How does an antibody grip a patch of protein where greasy side chains lie among charged groups and exposed backbone? Covering nonpolar surface is favorable, but each polar group taken out of water needs a new partner, and everything has to fit. That is the problem posed by this site on a helicase/UvrB N-terminal domain-containing protein from Actinomycetes.

The target sequence, which may be one domain of that protein, is: MRKGTRAYIGFVELHPTNVDSKVDVILKHYQHTVKKELGGRAKAMVVTGSRASAVKYQRAFQKHIEREKLPLQTLVAFSGSLPDPDVTAIGNVAVPEVTEASMNPELRGRDLAGVFSQEDQNILIVANKYQTGFD

The starting binder is an antibody Fv: VH: EVQLVQSGAEVKKPGESLKISCKGSGYTFTDYFIGWVRQMPGKGLEWMGDILIVFSNTYYSEKFKVQVTISADKSISTAYLQWSSLKASDTAMYYCARGMFFGPGEYDYWGQGTLVTVSS VL: DIVMTQTPLSLSVTPGQPASISCRSSQSLKNIFGINILHWYLQKPGQSPQLLIYEVSNRYEGVPDRFSGSGSGTDFTLKISRVEAEDVGVYYCMQSLIYPYTFGQGTKVEIK

In silico complex, binder last:
Amino acid sequence: MRKGTRAYIGFVELHPTNVDSKVDVILKHYQHTVKKELGGRAKAMVVTGSRASAVKYQRAFQKHIEREKLPLQTLVAFSGSLPDPDVTAIGNVAVPEVTEASMNPELRGRDLAGVFSQEDQNILIVANKYQTGFD
Amino acid sequence: EVQLVQSGAEVKKPGESLKISCKGSGYTFTDYFIGWVRQMPGKGLEWMGDILIVFSNTYYSEKFKVQVTISADKSISTAYLQWSSLKASDTAMYYCARGMFFGPGEYDYWGQGTLVTVSS
Amino acid sequence: DIVMTQTPLSLSVTPGQPASISCRSSQSLKNIFGINILHWYLQKPGQSPQLLIYEVSNRYEGVPDRFSGSGSGTDFTLKISRVEAEDVGVYYCMQSLIYPYTFGQGTKVEIK
């Protein structure tokens, strides 16, 4: 099996249905397979099919990690802003928007890729188009 | 020992259906993708698609998207490739291969191949 | 789709001599973290493909150290420092950065 301090993996086209149950399975696989097999320093990338799905998955990951007190950190990457996918529009009231910055307040304006490269970051959730390098 | 064992060679006629199998052993089957790769006689390797076993999520190369179905049965650690109606142009060797669920997509173990011959 | 182009398509090598195979991609194979997602396989006559090198330069378990890989971005090279009879077969590069995964055309290596 491969040795290294970094590995990048993803689900291509994760569907938004049953997000909480999928996150539970993903976290169990991560803890058992990735950390154990890759020397406990592996990083993972979870690829979703849309920016809205990326937001939903980030929230679900953070909820499960907090509830189970897991020693794991996650960040989410997507471009621009989008209506909050967890808020239903009621009448003429505009749905609040979310951004990469608002979804990762711990960044405090720092570069996401730079922060993610640190030893304390474990899982990056991305919308499909961000799995590729642009530089 | 990790093994992927594929079903035996098939000789079929155009229009017939076919389902070939790939059984994994020696590892936790649900920790992996199973990918399918075609090799036409005398030609190179073509990626057809894969399945993430734990969720049964599939992705197909556009070329094969409506021509084949990829599936799996977790209870018997087996992935499948199937055609509803074979064509003579489907004559090829078909390989299954595994890639880690959290890996960069390289295939570290391959099945022995299933030769499918489609002729009138 | 990312197009993978290998050169040469065929090599005839005297035993003990080096061999070099080029693989070029139609776009960069670097992911967001700067890792190039490019792999090399060998298909010996009558056999299934086998993994030689993953992520450009990492030899898979049991692969002799006469095999080495290098490159970045769009240009990658597989080198065999001294070709042996057991190295005969077709070598493929493959990208798995984005779906659909794609292979190069293959480079057939023969002993002359």

Every structure and every effect on binding here is a computer prediction, not a measurement. Numbering runs sequentially along each chain rather than by an antibody scheme. Binder residues carry VH or VL, and all other numbered residues are the target's.

At the start, VH Asp31, VH Val54, VH Phe55, VH Phe101 and VH Phe102 gather along a target helix bearing Lys22, Val25, Ile26, His29 and Tyr30. CDR-L1 reaches Tyr8, Phe116 and Leu124, while CDR-L3 meets Gln131 and Thr132. Each round alters the best design so far, the incumbent, and is judged against it.

The first round makes VL F33Y, adding a hydroxyl to a CDR-L1 ring that rests against Tyr8, Phe116 and Leu124. Should this variant be considered a downgrade? Yes, it is predicted to be a large one. The binder no longer has a reliable placement, plausibly because the hydroxyl adds length and polarity in mostly greasy surroundings.

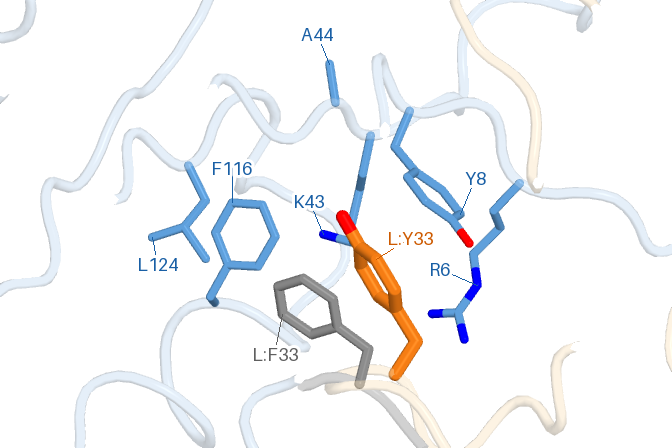
VL F33Y near Tyr8, Phe116 and Leu124, with the old side chain gray, the new one orange and target residues blue. Only one of the repeated predictions is pictured each time, with dashes for its possible hydrogen bonds; the text counts only contacts that most of the models share.

VH L52F enlarges a CDR-H2 leucine that makes no consistent contact with the target. Is predicted binding better, worse or the same? Much worse. No convincing complex emerges, and the leucine's contacts cannot explain why. Perhaps the rigid ring crowds its own loop.

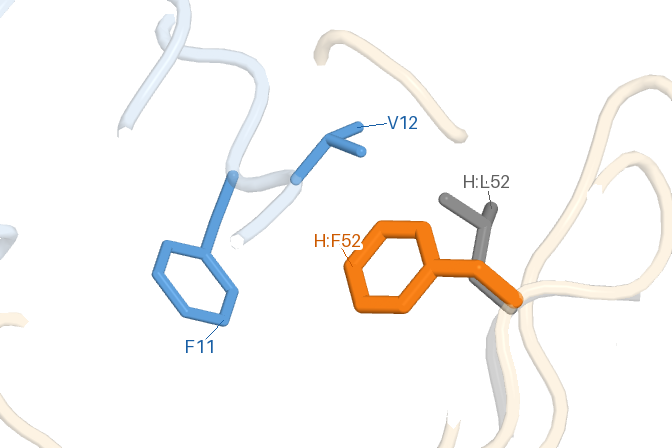
VH L52F, shown with the target's Phe11 and Val12.

The next round pairs VH V54I in CDR-H2 with VH F101Y in CDR-H3. The valine touches His29, and the phenylalanine touches both Ile26 and His29. Is this a variant you would regret ordering? Probably, since predicted binding gets worse. Its position on the target is uncertain. Extra bulk or a new hydroxyl may sit poorly against the helix, but neither substitution is tested alone.

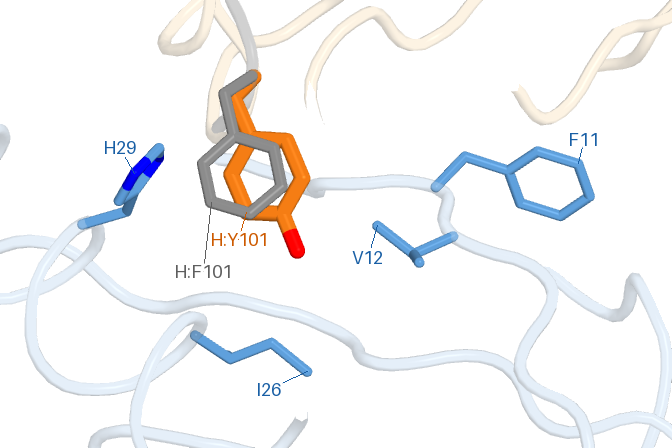
VH F101Y with Phe11, Val12, Ile26 and His29 of the target.

VL N31Q in CDR-L1 and VL Y99L in CDR-L3 replace residues with no lasting hold on the target. If these were the only differences from the incumbent, would binding remain the same? No, it would be expected to decrease. The model cannot place this variant with confidence. The contacts offer no explanation, though either old residue might help shape its loop.

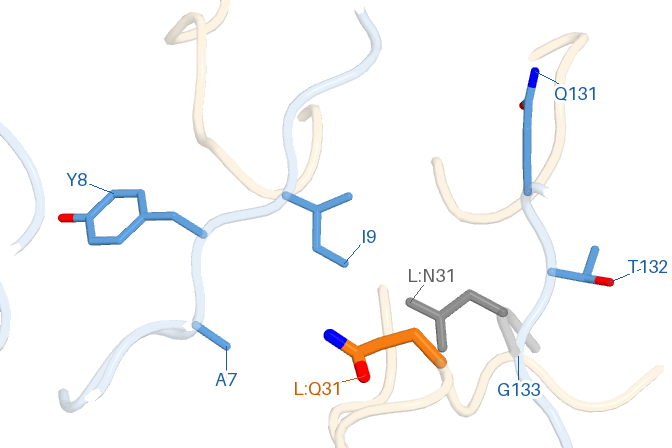
VL N31Q, shown with the target's Tyr8, Ile9, Gln131 and Thr132.

Now VH F102T comes with VL I98K. The CDR-H3 phenylalanine lies against Ile26, His29, Tyr30 and Ala44, and the CDR-L3 isoleucine against Gln131. Put plainly, does the pair help or harm? It harms predicted binding severely, leaving no dependable pose. Losing a large ring could empty a hydrophobic space, and lysine could be costly to bury, but this round cannot divide the blame.

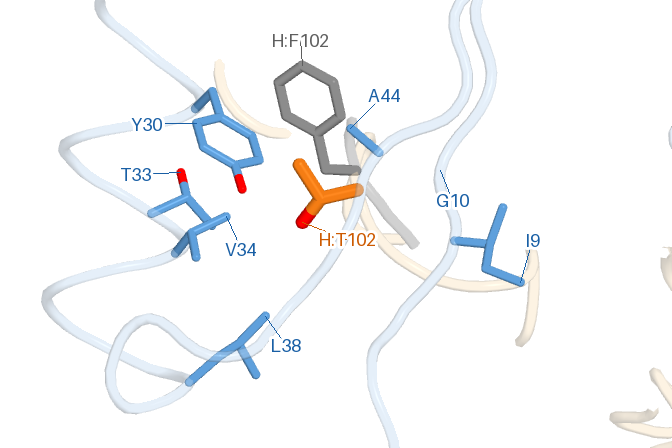
VH F102T with the target's Ile9, Tyr30, Thr33 and Ala44.

VL F33I trades the ring that meets Tyr8, Phe116 and Leu124 for a branched aliphatic side chain. Should we count it as a downgrade? No, it is a predicted upgrade, and it becomes the incumbent. VL Ile33 keeps only the contact with Phe116, so more touching at this position is not the reason. A more compact nonpolar group may let the surrounding loops settle better.

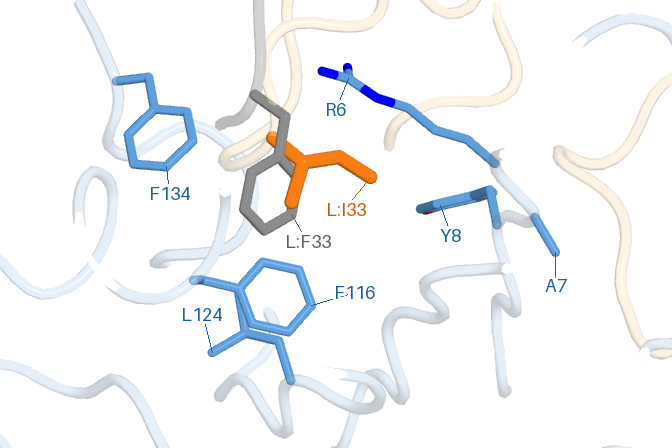
VL F33I with Tyr8, Phe116, Leu124 and Phe134 of the target.

With VL Ile33 carried forward, VH F102V shrinks the ring that now touches Ile26, His29 and Tyr30. Is the variant better, worse or the same as the incumbent? Far worse, by prediction, with no trustworthy bound arrangement. Valine is nonpolar too, which suggests that this position needs the reach or flat shape of phenylalanine as well as its greasiness.

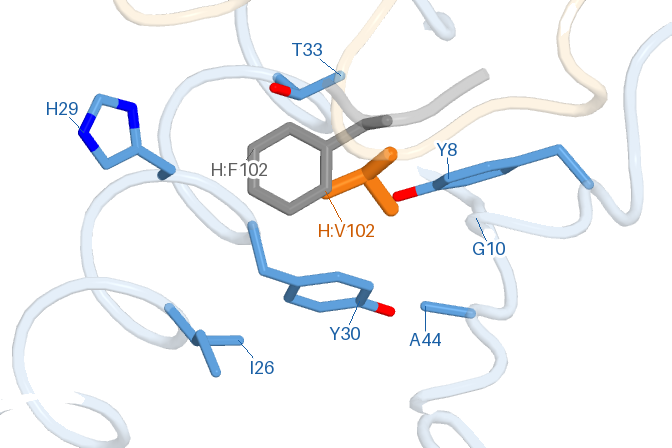
VH F102V with the target's Ile26, His29, Tyr30 and Ala44.

VH F102S puts a small polar side chain in place of the same ring beside Ile26, His29 and Tyr30. Would you regret ordering it? Probably, as computed binding falls steeply. The complex is again poorly defined. Serine presumably covers little of the helix and brings a hydroxyl that needs a partner.

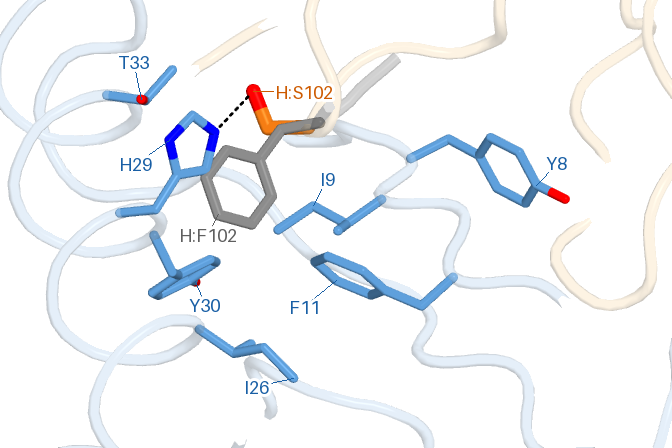
VH F102S with the target's Phe11, Ile26, His29 and Tyr30.

Next come VH F55L and VL L97F together. The CDR-H2 phenylalanine spans Leu14, Lys22, Val25 and Ile26, while the CDR-L3 leucine touches Thr132 and hydrogen-bonds through its backbone to Gln131. With only these differences, would binding stay the same? No, it is predicted to decrease.

VH Leu55 holds Lys22 and Val25 but gives up Leu14 and Ile26, and VH Val54 picks up Val25. VL Phe97 keeps the old contacts and also leans on Gln131, which VL Ile98 lets go. Thinner coverage of the helix is a plausible cause, although the VL substitution may share responsibility.

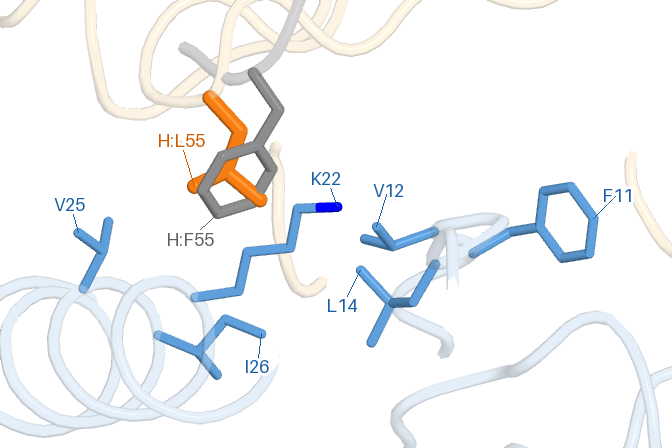
VH F55L with Leu14, Lys22, Val25 and Ile26 of the target.

VL I32A trims a CDR-L1 residue whose backbone hydrogen-bonds to the backbone of Gln131. Does that help or harm? It does great harm in the prediction, and the binder finds no clear position. Alanine could make the same backbone bond, so that contact alone does not explain the loss. The branched side chain may steady the loop or fill space beside the target.

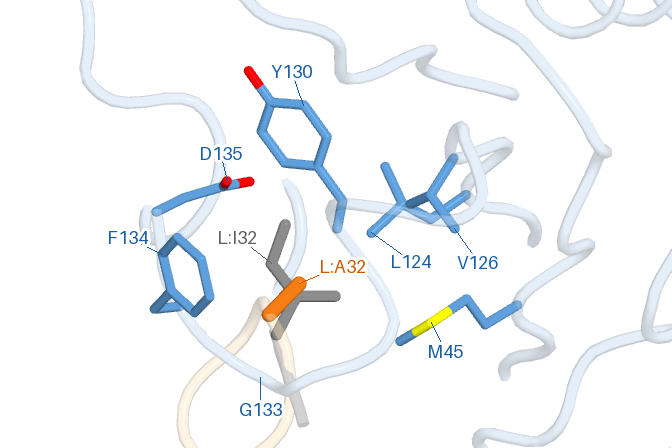
VL I32A with the target's Met45, Leu124, Val126 and Tyr130.

VL I33G removes the side chain that rests on Phe116. Should it be considered a downgrade from the incumbent? Yes, a large predicted downgrade, without a credible pose. Glycine offers almost no nonpolar surface and tends to loosen a loop. Taken with tyrosine, phenylalanine and isoleucine, it suggests that this position suits a medium-sized hydrophobic group.

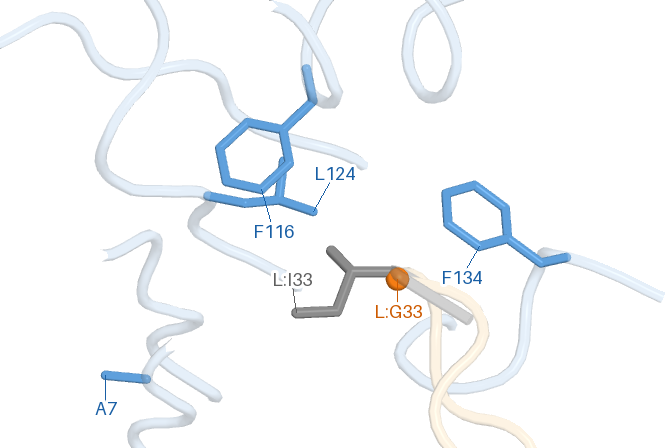
VL I33G laid onto the earlier design's pose, with the target's Phe116, Leu124 and Phe134.

VH F102R offers a long, positively charged side chain where the ring meets Ile26, His29 and Tyr30. Is modelled binding better, worse or the same? Much worse, and the placement is too uncertain to read contacts from. Length apparently cannot stand in for the ring, and burying a charge here is likely to be expensive.

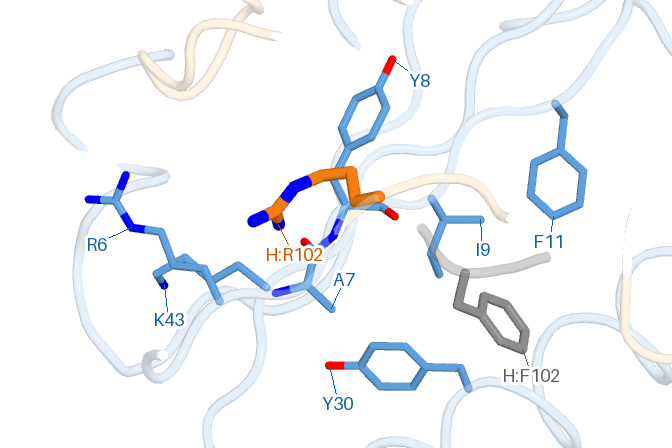
VH F102R laid onto the earlier design's pose, with the target's Tyr8, Ile9, Phe11 and Tyr30.

VH N57D turns a CDR-H2 amide, which hydrogen-bonds to the backbone of Glu13, into a carboxylate of similar size. Is this one you would regret ordering? No, it improves predicted binding and joins VL F33I in the incumbent.

VH Asp57 gives up the old hydrogen bond, lies against His15 and forms a salt bridge with Lys22. Elsewhere, VH Tyr59 meets His15, VH Phe102 reaches Val12, and VH Gly103 makes a backbone-to-backbone hydrogen bond with Phe11. The charge pair probably anchors CDR-H2 and helps align the neighboring loop with the target's strand.

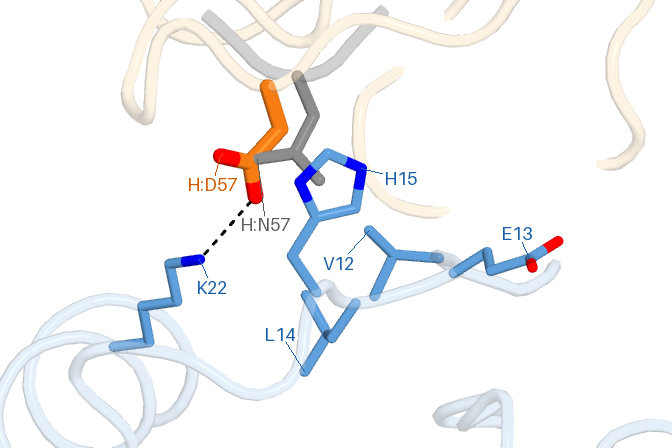
VH N57D with Glu13, His15 and Lys22 of the target.

VH D57S replaces that aspartate, touching His15 and paired with Lys22, with a shorter neutral residue. If this were the only difference, would binding remain the same? No, it would be expected to drop sharply. VH Ser57 has no persistent contact, and the interactions just gained by VH Tyr59, VH Phe102 and VH Gly103 disappear. Their coming and going with aspartate supports the idea that the carboxylate organizes this region in a way the neutral side chains do not.

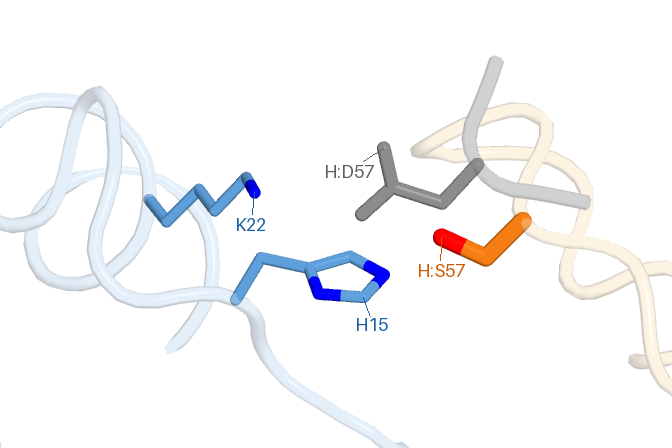
VH D57S with the target's His15 and Lys22.

VH P104F arrives with VL I35F. The CDR-H3 proline only grazes Ile9 and Gly10, and the CDR-L1 isoleucine sits against Tyr8. In plain terms, do these substitutions help or harm? They help predicted binding, and both are carried forward.

Each new ring contacts Tyr8, while VH Phe33 in CDR-H1 gains Val12 and VH Phe102 gains Gly10. Aromatic packing around Tyr8 from both chains is a likely reason, and removing proline may also let the loop adjust. Neither substitution can take the credit alone.

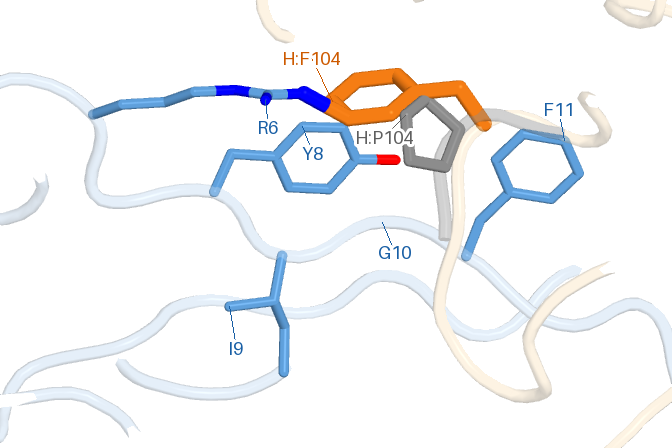
VH P104F with Tyr8, Ile9, Gly10 and Phe11 of the target.

VL N58D introduces a negative charge in CDR-L2, where the asparagine has no regular contact with the target. Should this count as a downgrade? No, it is predicted to be essentially a lateral move, so the incumbent stays. VL Asp58 does form a salt bridge with Arg6. At the edge of an interface, such a pair may gain little over leaving both charges in water.

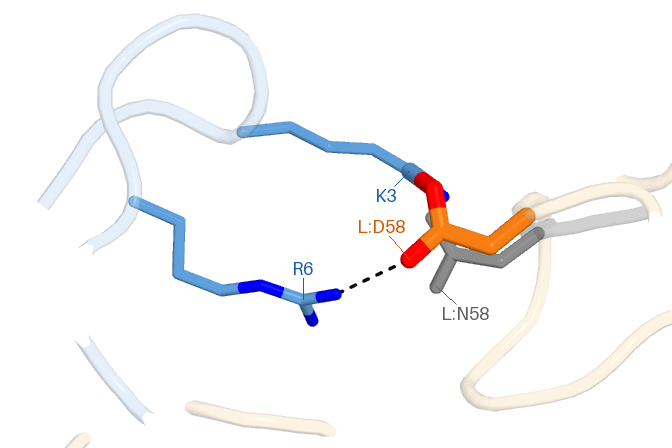
VL N58D with the target's Lys3 and Arg6.

VH F102Y is combined with VL I98H. By now the phenylalanine touches Ile9, Gly10, Phe11, Val12, Ile26, Tyr30 and Ala44, whereas the isoleucine just brushes Asn128, Gln131 and Thr132. Is the variant better, worse or the same? Far worse in predicted binding.

VH Tyr102 keeps Ile9 and Phe11, reaches Thr33 and pairs its backbone with that of Gly10, but leaves Val12, Ile26, Tyr30 and Ala44. VL His98 hydrogen-bonds to Asn128. The backbone bond of VH Gly103 moves from Phe11 to Gly10, VH Phe101 exchanges Val12 for Phe11, VH Leu52 gains Val12, and VH Phe55 loses Ile26. CDR-H3 seems to slip along the strand, perhaps to avoid burying the hydroxyl, though a contribution from the histidine cannot be excluded.

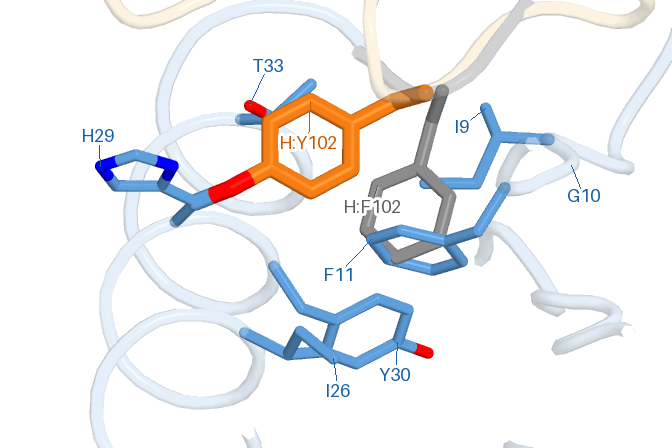
VH F102Y with the target's Ile9, Gly10, Phe11, Tyr30 and Thr33.

The best design overall carries VH N57D, VH P104F, VL F33I and VL I35F. It has a confidently modelled interface and is predicted to bind far better than the start.

Its sequence is: VH: EVQLVQSGAEVKKPGESLKISCKGSGYTFTDYFIGWVRQMPGKGLEWMGDILIVFSDTYYSEKFKVQVTISADKSISTAYLQWSSLKASDTAMYYCARGMFFGFGEYDYWGQGTLVTVSS VL: DIVMTQTPLSLSVTPGQPASISCRSSQSLKNIIGFNILHWYLQKPGQSPQLLIYEVSNRYEGVPDRFSGSGSGTDFTLKISRVEAEDVGVYYCMQSLIYPYTFGQGTKVEIK

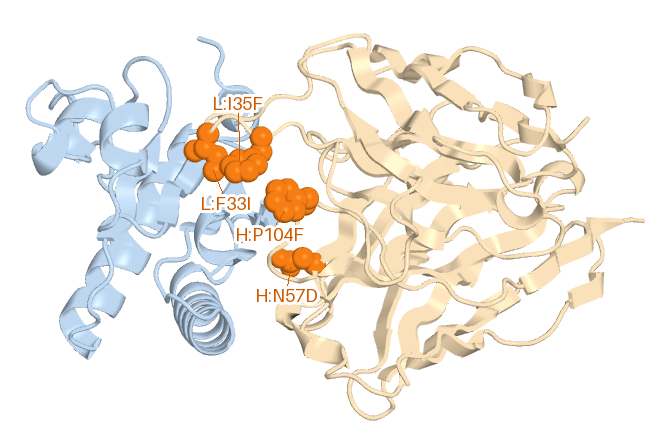
The whole final complex, with the target pale blue, the binder pale orange and side chains that differ from the start as orange spheres.

For this target, the predictions favor an aromatic core. Its centerpiece is VH Phe102, lodged between the stretch from Ile9 to Val12 and the helix bearing Ile26 and Tyr30. VH Phe55 and VH Phe101 extend the cover over that helix, and VH Phe104 and VL Phe35 meet Tyr8, although the evidence for these flanking rings comes from paired substitutions. In CDR-L1, branched nonpolar side chains are favored, with VL Ile32 against Val126 and Gln131, and VL Ile33 against Tyr8 and Phe116.

Around that core, the predictions favor well-placed polar partners, above all VH Asp57 opposite Lys22. The modelled interface also uses hydrogen bonds from VH Thr58 to His15, VH Tyr59 to Glu13, VH Gly103 to Phe11, and both VL Ile32 and VL Leu97 to Gln131, each involving backbone on at least one side.

The predictions argue against small, charged or hydroxyl-bearing residues at VH position 102, phenylalanine at VH position 52, serine at VH position 57, alanine at VL position 32, and tyrosine or glycine at VL position 33. They give no reason to add a salt bridge to Arg6, and they counsel care even with loop residues that seem to touch nothing.